User: The target is bacterial 6-carboxy-5,6,7,8-tetrahydropterin synthase: MLLLTKKTRFCCSHTLRKKEWNDQKNFEVFGQCSNLHGHNYILEVTVRGDINDESGMIINLNTVGKIVNEKIVNVIDHTNLNTDIPAFTDRVPTLENMVMVFWDWLEQALPPGTLAKLTLYETENNKIEYTKE

The starting nanobody, numbered sequentially, is: QVQLVESGGGLVQAGGSLRLSCAASESLDSFEIIGWFRQAPGPEREFVATIIQSLGGEYYRNSVKGRFTISRDNAKNTVYLQMNNMKPEDTAVYYCAAKLPVPIGYIGGDFYWGQGTQVTVSS

Modelled complex:
């Protein structure tokens, strides 16, 4: 089975907080992440499909790159997720929630069944992988 | 350089209506995000209503859904915020803001901001 991965980068800031909780509760659950901070994220978008007999490709990587740039980077890069991005006004912008929101945006833009996995790194030591199986 | 000029702010009684306008120096189609943010005394600016081109839609903060409507006039490069059934908690400085898309491989820029217009809702 062939998997094709496009890697991209962006930066954004966030606070891990619930508005229903006081400062003490937010700090107990999220620790220092309850303070405003940011990351230089790496997003790996993994696609699968049949090899096209004429081109020898599953999908053109430039096309994947354009879609990821349009749907993710152009929207998210240099923003504060909590204050700027509608998807995160009522959803804590955790790594888990970020990757699921990005899945929804990319799945709607890619051909059905093409999106196989997302991998989102917030540091070299911390990543999340998401598949819909 | 993008310039954004807000107008239409002022004093309104609770339950009243107000319409904000934002004239842009460039075509509205050139922006990835354009819309309205607000800042009351206290913490950071918050999203109110935006148009996000690549996601195909108009987006609203939950507390204003059904009361506020964002719209655009492409011929005038103008974005509007119609605010109905206003409440005292809507009192804030309202900012028009826009973000440009970036080419693949480049780092995106910040939002461009207008000067802001005061909206005050009396009870």
């Amino acid at each position: 089975m062939l998997l094709l991965t496009k890697k991209t980068r962006f930066c954004c800031s966030h606070t891990l907080r619930k508005k229903e909780w006081n400062d003490q509760k937010n700090f107990e659950v999220f620790g220092q992440c309850s303070n405003l901070h940011g990351h230089n994220y790496i997003l790996e978008v993994t696609v699968r499909g049949d090899i096209n007999d004429e081109s020898g490709m599953i999908i053109n990587l430039n096309t994947v790159g354009k879609i990821v740039n349009e749907k993710i980077v152009n929207v998210i890069d240099h923003t504060n997720l909590n204050t700027d991005i509608p998807a995160f006004t009522d959803r804590v912008p955790t790594l888990e929630n970020m990757v699921m929101v990005f899945w929804d945006w990319l799945e709607q833009a890619l051909p059905p069944g093409t999106l196989a996995k997302l991998t989102l790194y917030e540091t070299e030591n911390n990543k999340i992988e998401y598949t819909k199986e | 350089q993008v310039q954004l000029v807000e107008s239409g702010g002022g004093l309104v009684q609770a339950g009243g209506s107000l319409r904000l306008s934002c004239a842009a120096s460039e075509s509205l189609d050139s922006f990835e995000i354009i819309g309205w943010f607000r800042q009351a005394p206290g913490p950071e600016r918050e999203f109110v209503a935006t148009i996000i081109q690549s996601l195909g839609g108009e987006y609203y903060r939950n507390s204003v859904k059904g009361r506020f409507t964002i719209s655009r006039d492409n011929a005038k490069n103008t974005v509007y915020l119609q605010m109905n059934n206003m409440k005292p908690e809507d009192t804030a400085v309202y900012y028009c803001a826009a973000k440009l898309p970036v080419p693949i491989g480049y780092i995106g820029g910040d939002f461009y901001w207008g000067q802001g217009t005061q909206v005050t809702v009396s009870s």

All structures and outcomes here are computed, with no experiment behind them.

Does P103L with G109L sacrifice predicted binding strength?

Model: No, predicted strength is about preserved. The pose shifts, but these CDR3 positions stay marginal: Leu103 loses proline's faint contact with target Asn69, and Leu109, like glycine, only brushes target Asp77 and His78. The starting design remains the parent, the best so far.

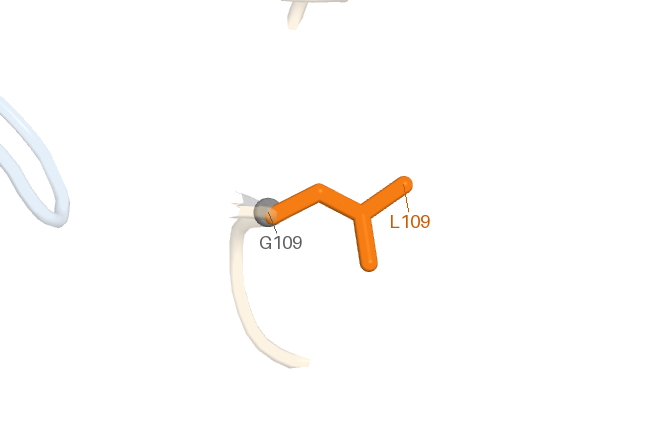
G109L, with no target residue close enough to draw; close-ups show old side chains in gray, new ones in orange and target residues in blue. Throughout, dashed lines are the polar contacts of just the one model drawn; only those that persist from model to model count as bonds in the text.

User: Would E32S with P103D be a step backward?

Model: No, it is a large predicted step forward. In CDR1, Glu32 rested against target Asn74 and Val75. The smaller Ser32 hydrogen-bonds to Asn74's backbone, while binder Ile33 now reaches Val75 and binder Leu55 reaches target Lys71. Asp103 makes no lasting contact, so serine is the likelier cause, though neither substitution is tested alone. This becomes the parent.

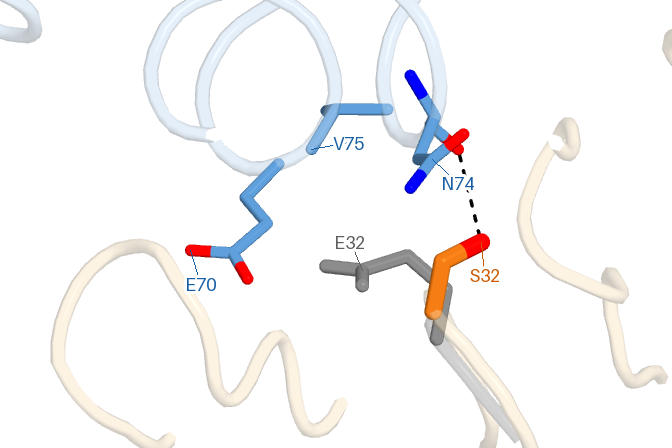
E32S beside target Glu70, Asn74 and Val75.

User: Does the S32G, S54N candidate outperform the parent?

Model: No, it is predicted to underperform badly, with no reliable pose. Ser32 bonded to target Asn74, and Ser54 in CDR2 to target Glu70 and Lys71. Glycine lacks the hydroxyl and asparagine needs more room, so either could be responsible.

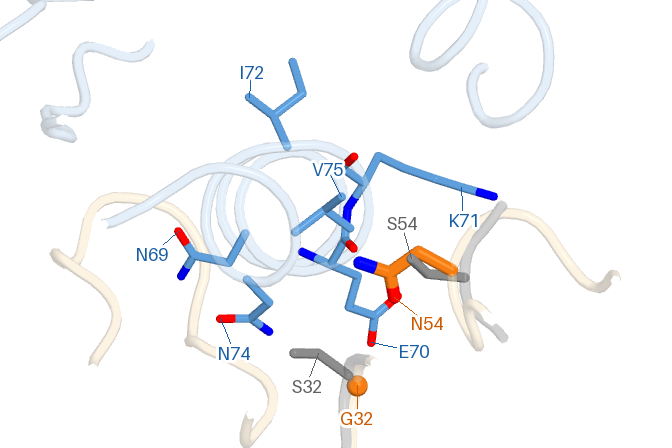
S54N and S32G laid onto the parent's pose, near target Glu70, Lys71 and Asn74.

User: Suppose P101R were introduced. What would happen to binding?

Model: It would likely improve. Pro101 in CDR3 lay against target Asn74, whereas arginine's long, positive side chain forms a salt bridge with target Glu70. Binder Val102 gains a backbone bond to target Asn69, and binder Ile104 reaches target Gly65 and Lys66, though binder Lys99 loses its bond to Asn74. Arg101 is carried forward.

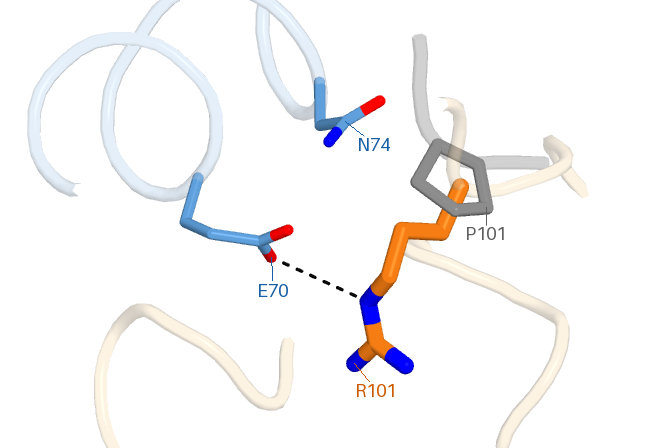
P101R with target Glu70 and Asn74.

User: Does G56D with D110R sacrifice binding strength?

Model: No, predicted strength is roughly unchanged. Gly56 in CDR2 had no stable contact, and Asp56 forms a salt bridge with target Lys71. Binder Ser54 and Lys99 also gain hydrogen bonds, while Arg110 loses aspartate's slight touch on target His78. The contacts don't explain why this brings no benefit, and the parent stays.

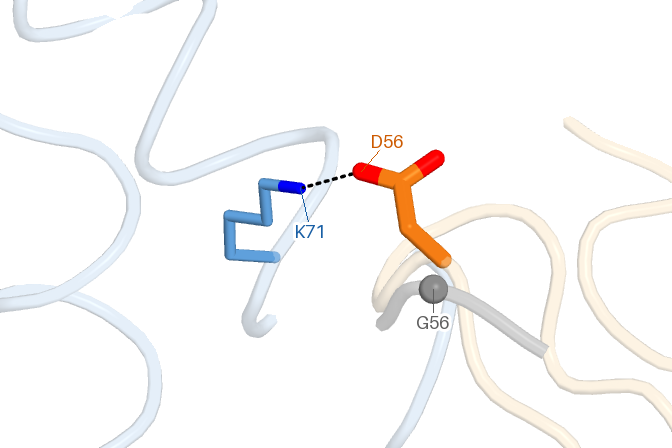
G56D with target Lys71.

User: Would S32F with I104L be a step backward?

Model: Yes, predicted binding worsens sharply. Phe32 lies against target Glu70 and Asn74 but cannot make serine's hydrogen bond. Leu104 loses isoleucine's hold on target Gly65, Lys66 and Asn69, and binder Val102 loses its backbone bonds to Asn69 and Asn74. Either substitution may unseat the loops from this helix.

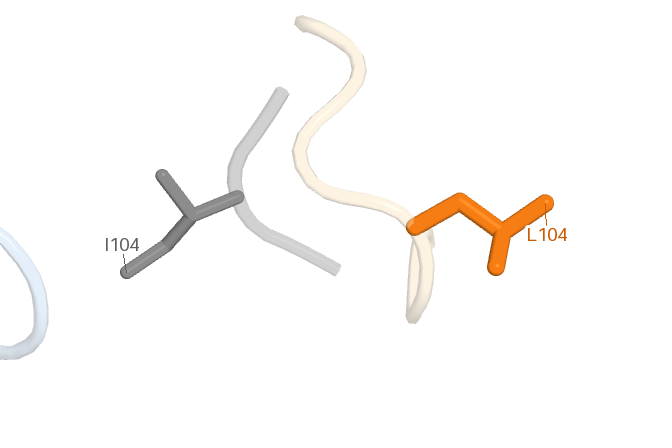
I104L, with the parent laid onto the new pose and no target residue close enough to draw.

User: Does a candidate with I104R, I107L, G108Y and G109H outperform the parent?

Model: No, it underperforms in the prediction. Arg104 gives up isoleucine's packing, Leu107 drifts off target His78, and Tyr108 packs against His78 in place of glycine's backbone bond. His109 adds contact with target Val73 and a hydrogen bond to target Asp77, apparently too little to compensate.

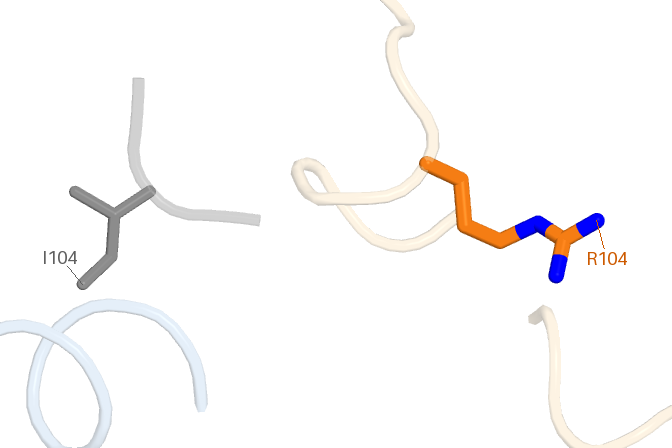
I104R, with the parent laid onto the new pose and no target residue near enough to show.

User: Suppose I33F, D103T, I104H and G108K were introduced. What would happen?

Model: Binding would probably weaken greatly, and no credible pose emerges. Binder Ile33 covered target Val75, Ile104 lay along the target helix, and Gly108 bonded to target His78, while Asp103 was peripheral. Rings and a long lysine may fit those sites poorly, but their effects can't be separated.

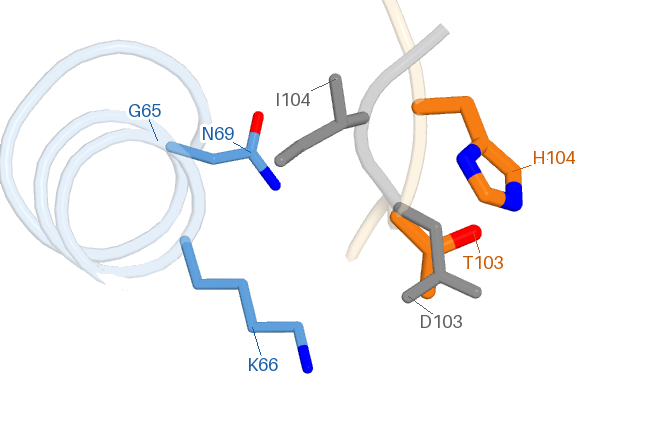
I104H and D103T laid onto the parent's pose, near target Gly65, Lys66 and Asn69.

User: Do S32G, Y59L, L100N and G108L sacrifice binding strength?

Model: Yes, the predicted loss is large, leaving no dependable pose. The binder gives up Ser32's hydroxyl, the Tyr59 ring that lay on target Pro86, and Gly108's flexibility beside target His78. Leu100 only grazed target Asn74. Both candidates with S32G lose the pose, which casts suspicion on it without isolating it.

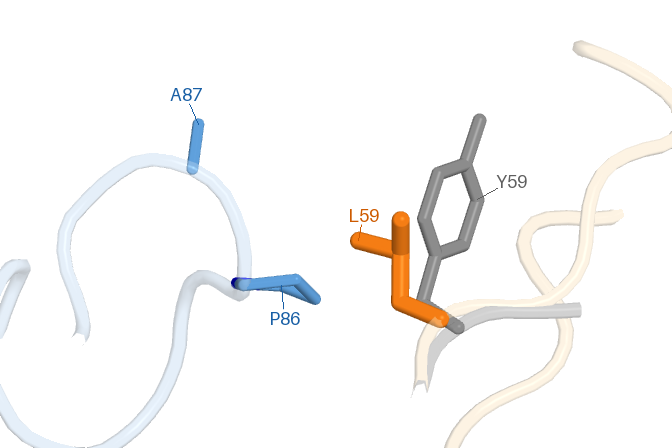
Y59L laid onto the parent's pose, beside target Pro86 and Ala87.

User: Would S32I, S54I, L55Y and D103I be a step backward?

Model: Yes, a long way back in the prediction, with no trustworthy pose. Isoleucines replace the small polar serines that sat against target Glu70, Lys71 and Asn74. Tyrosine adds bulk where binder Leu55 met target Lys71, Val75 and Trp105, and position 103 had little contact to lose. Crowding is plausible, but unproven.

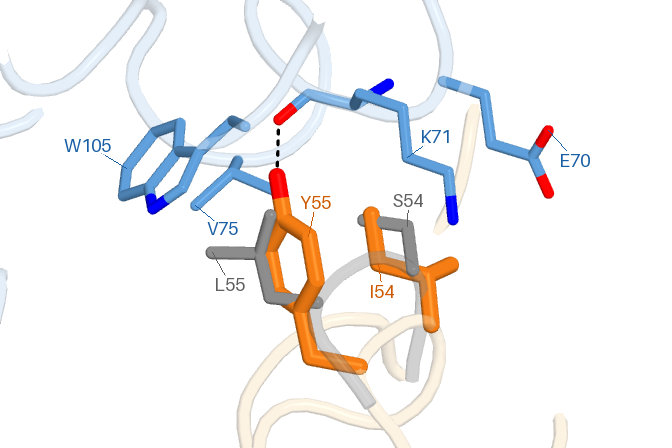
L55Y and S54I with target Glu70, Lys71, Val75 and Trp105.

User: Does a candidate with G56D, E58D, Y106E and D110R outperform the parent?

Model: Yes, it is predicted to outperform it. Asp56 again pairs with target Lys71, binder Ser54 gains a bond to target Glu70, and binder Lys99 regains its bond to target Asn74. Binder Leu55 and Ile104 each lose contact with a target lysine. Since G56D with D110R was neutral, E58D or Y106E seems to matter, perhaps only in combination. Neither position steadily touches the target, so the contacts leave the gain unexplained. All four are carried forward.

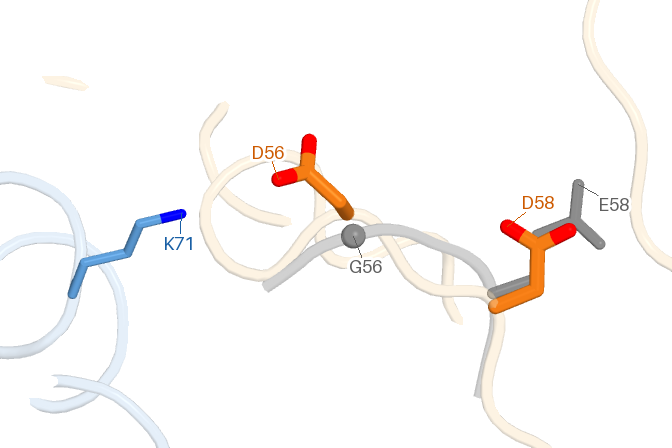
G56D and E58D with target Lys71.

User: Suppose L55F and F111Y were introduced. What would happen?

Model: Binding would probably weaken a great deal. Phe55 keeps leucine's contacts with target Val75 and Trp105 and adds target Lys71, but the binder loses Asp56's salt bridge to Lys71 and Ser54's added bond to target Glu70. In CDR3, Tyr111 keeps target Asp84 but loses target Thr79. Either substitution could contribute.

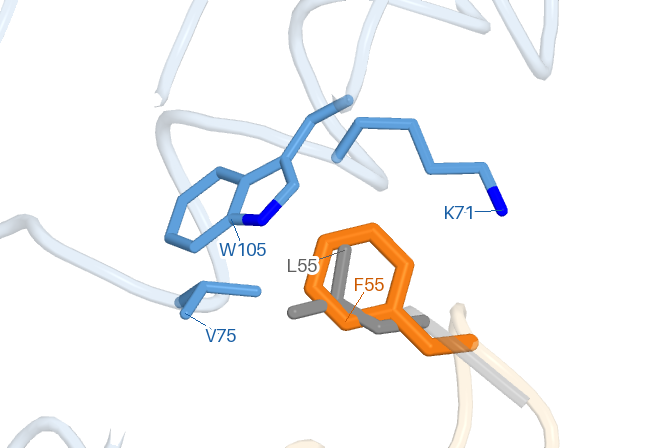
L55F with target Lys71, Val75 and Trp105.

User: Does L55Y alone sacrifice binding strength?

Model: Yes, predicted strength falls steeply. Tyr55 still covers target Val75 and Trp105, and even hydrogen-bonds to the backbone of target Lys71. Yet binder Ser54 and Asp56 lose the same interactions as with phenylalanine. This suggests that a ring here disturbs its CDR2 neighbours, costing more than it adds.

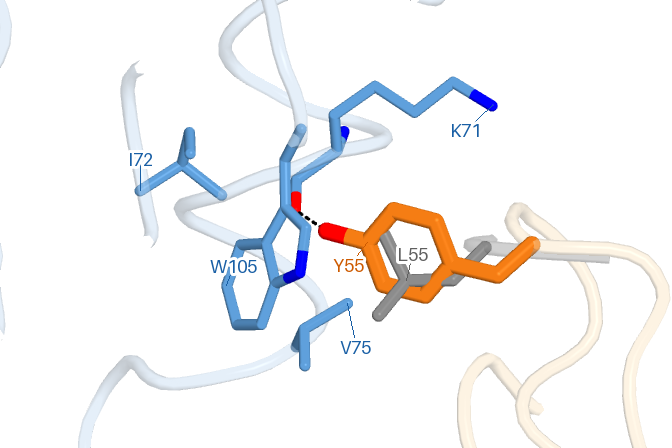
L55Y with target Lys71, Ile72, Val75 and Trp105.

User: Would S32V, D56G, I104V and E106D be a step backward?

Model: Yes, predicted binding worsens. Val32 touches target Asn74 without serine's hydrogen bond, Gly56 forfeits the salt bridge to target Lys71, and the shorter Val104 scarcely reaches target Asn69. Asp106 newly meets target Arg9, which apparently doesn't offset those losses.

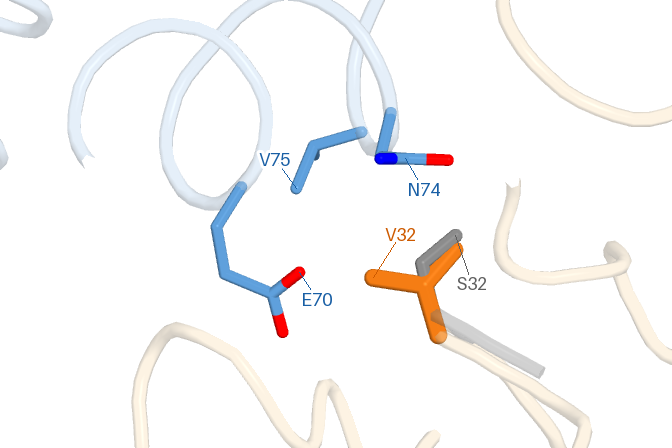
S32V beside target Glu70, Asn74 and Val75.

User: Does the R101Y, F111Q candidate outperform the parent?

Model: No, it is predicted to fall far short. Tyr101 still lies against target Glu70 and Asn74 but has no charge for the salt bridge. Gln111 largely loses phenylalanine's packing on target Thr79 and Asp84, and binder Lys99 lets go of Asn74. Both substitutions may share the cost.

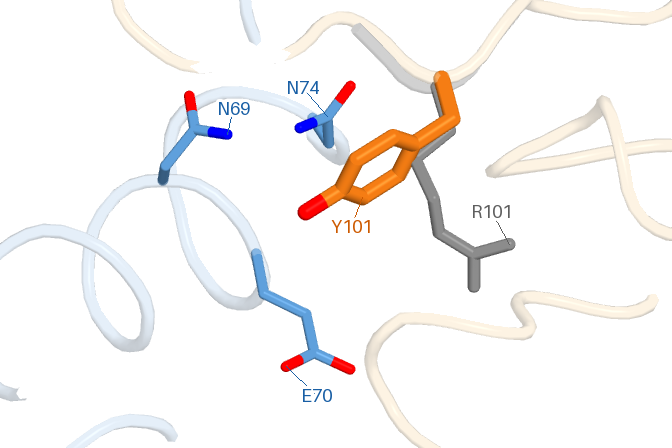
R101Y with target Asn69, Glu70 and Asn74.

User: Which design is best overall, and what does this target want?

Model: The best carries E32S, G56D, E58D, P101R, P103D, Y106E and D110R. It has a confidently modelled interface and is predicted to bind far better than the start: QVQLVESGGGLVQAGGSLRLSCAASESLDSFSIIGWFRQAPGPEREFVATIIQSLDGDYYRNSVKGRFTISRDNAKNTVYLQMNNMKPEDTAVYYCAAKLRVDIGEIGGRFYWGQGTQVTVSS

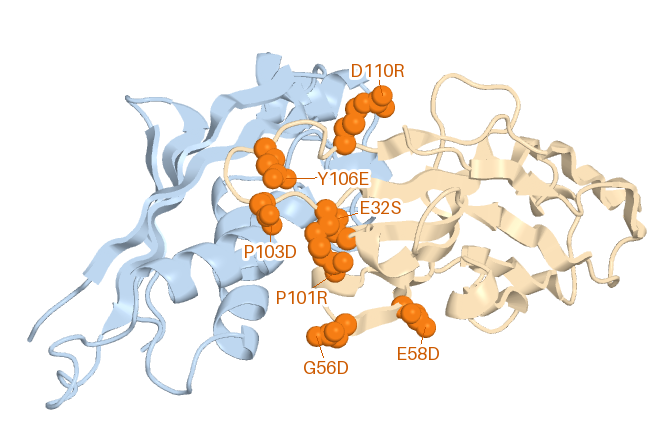
The final complex, with the target in pale blue, the binder in pale orange and side chains that differ from the start as orange spheres.

The predictions favor polar partners along the target's helical stretch from Asn69 to Asn74. These are small serines at binder positions 32 and 54, a positive Arg101 facing target Glu70, and bonds to Asn74 from binder Lys99 and the Val102 backbone. A negative Asp56 suits target Lys71, though that bridge did not by itself ensure a gain.

They also favor aliphatic side chains around the helix: binder Ile33, Ile52 and Leu55 on target Val75, with Leu55 also on target Trp105, and binder Ile104 on target Asn69. Aromatics belong farther along, with binder Phe37 and Phe111 on target Asp84, and binder Phe47 and Tyr59 on target Pro86.

The clearest thing to avoid is a ring at binder position 55. Candidates that replace Ser32, Ser54, Arg101, Ile104, Gly108 or Phe111 also fare worse in the predictions, though always alongside other substitutions. Here, an added contact is a poor trade when it displaces the hydrogen bonds and salt bridges around it.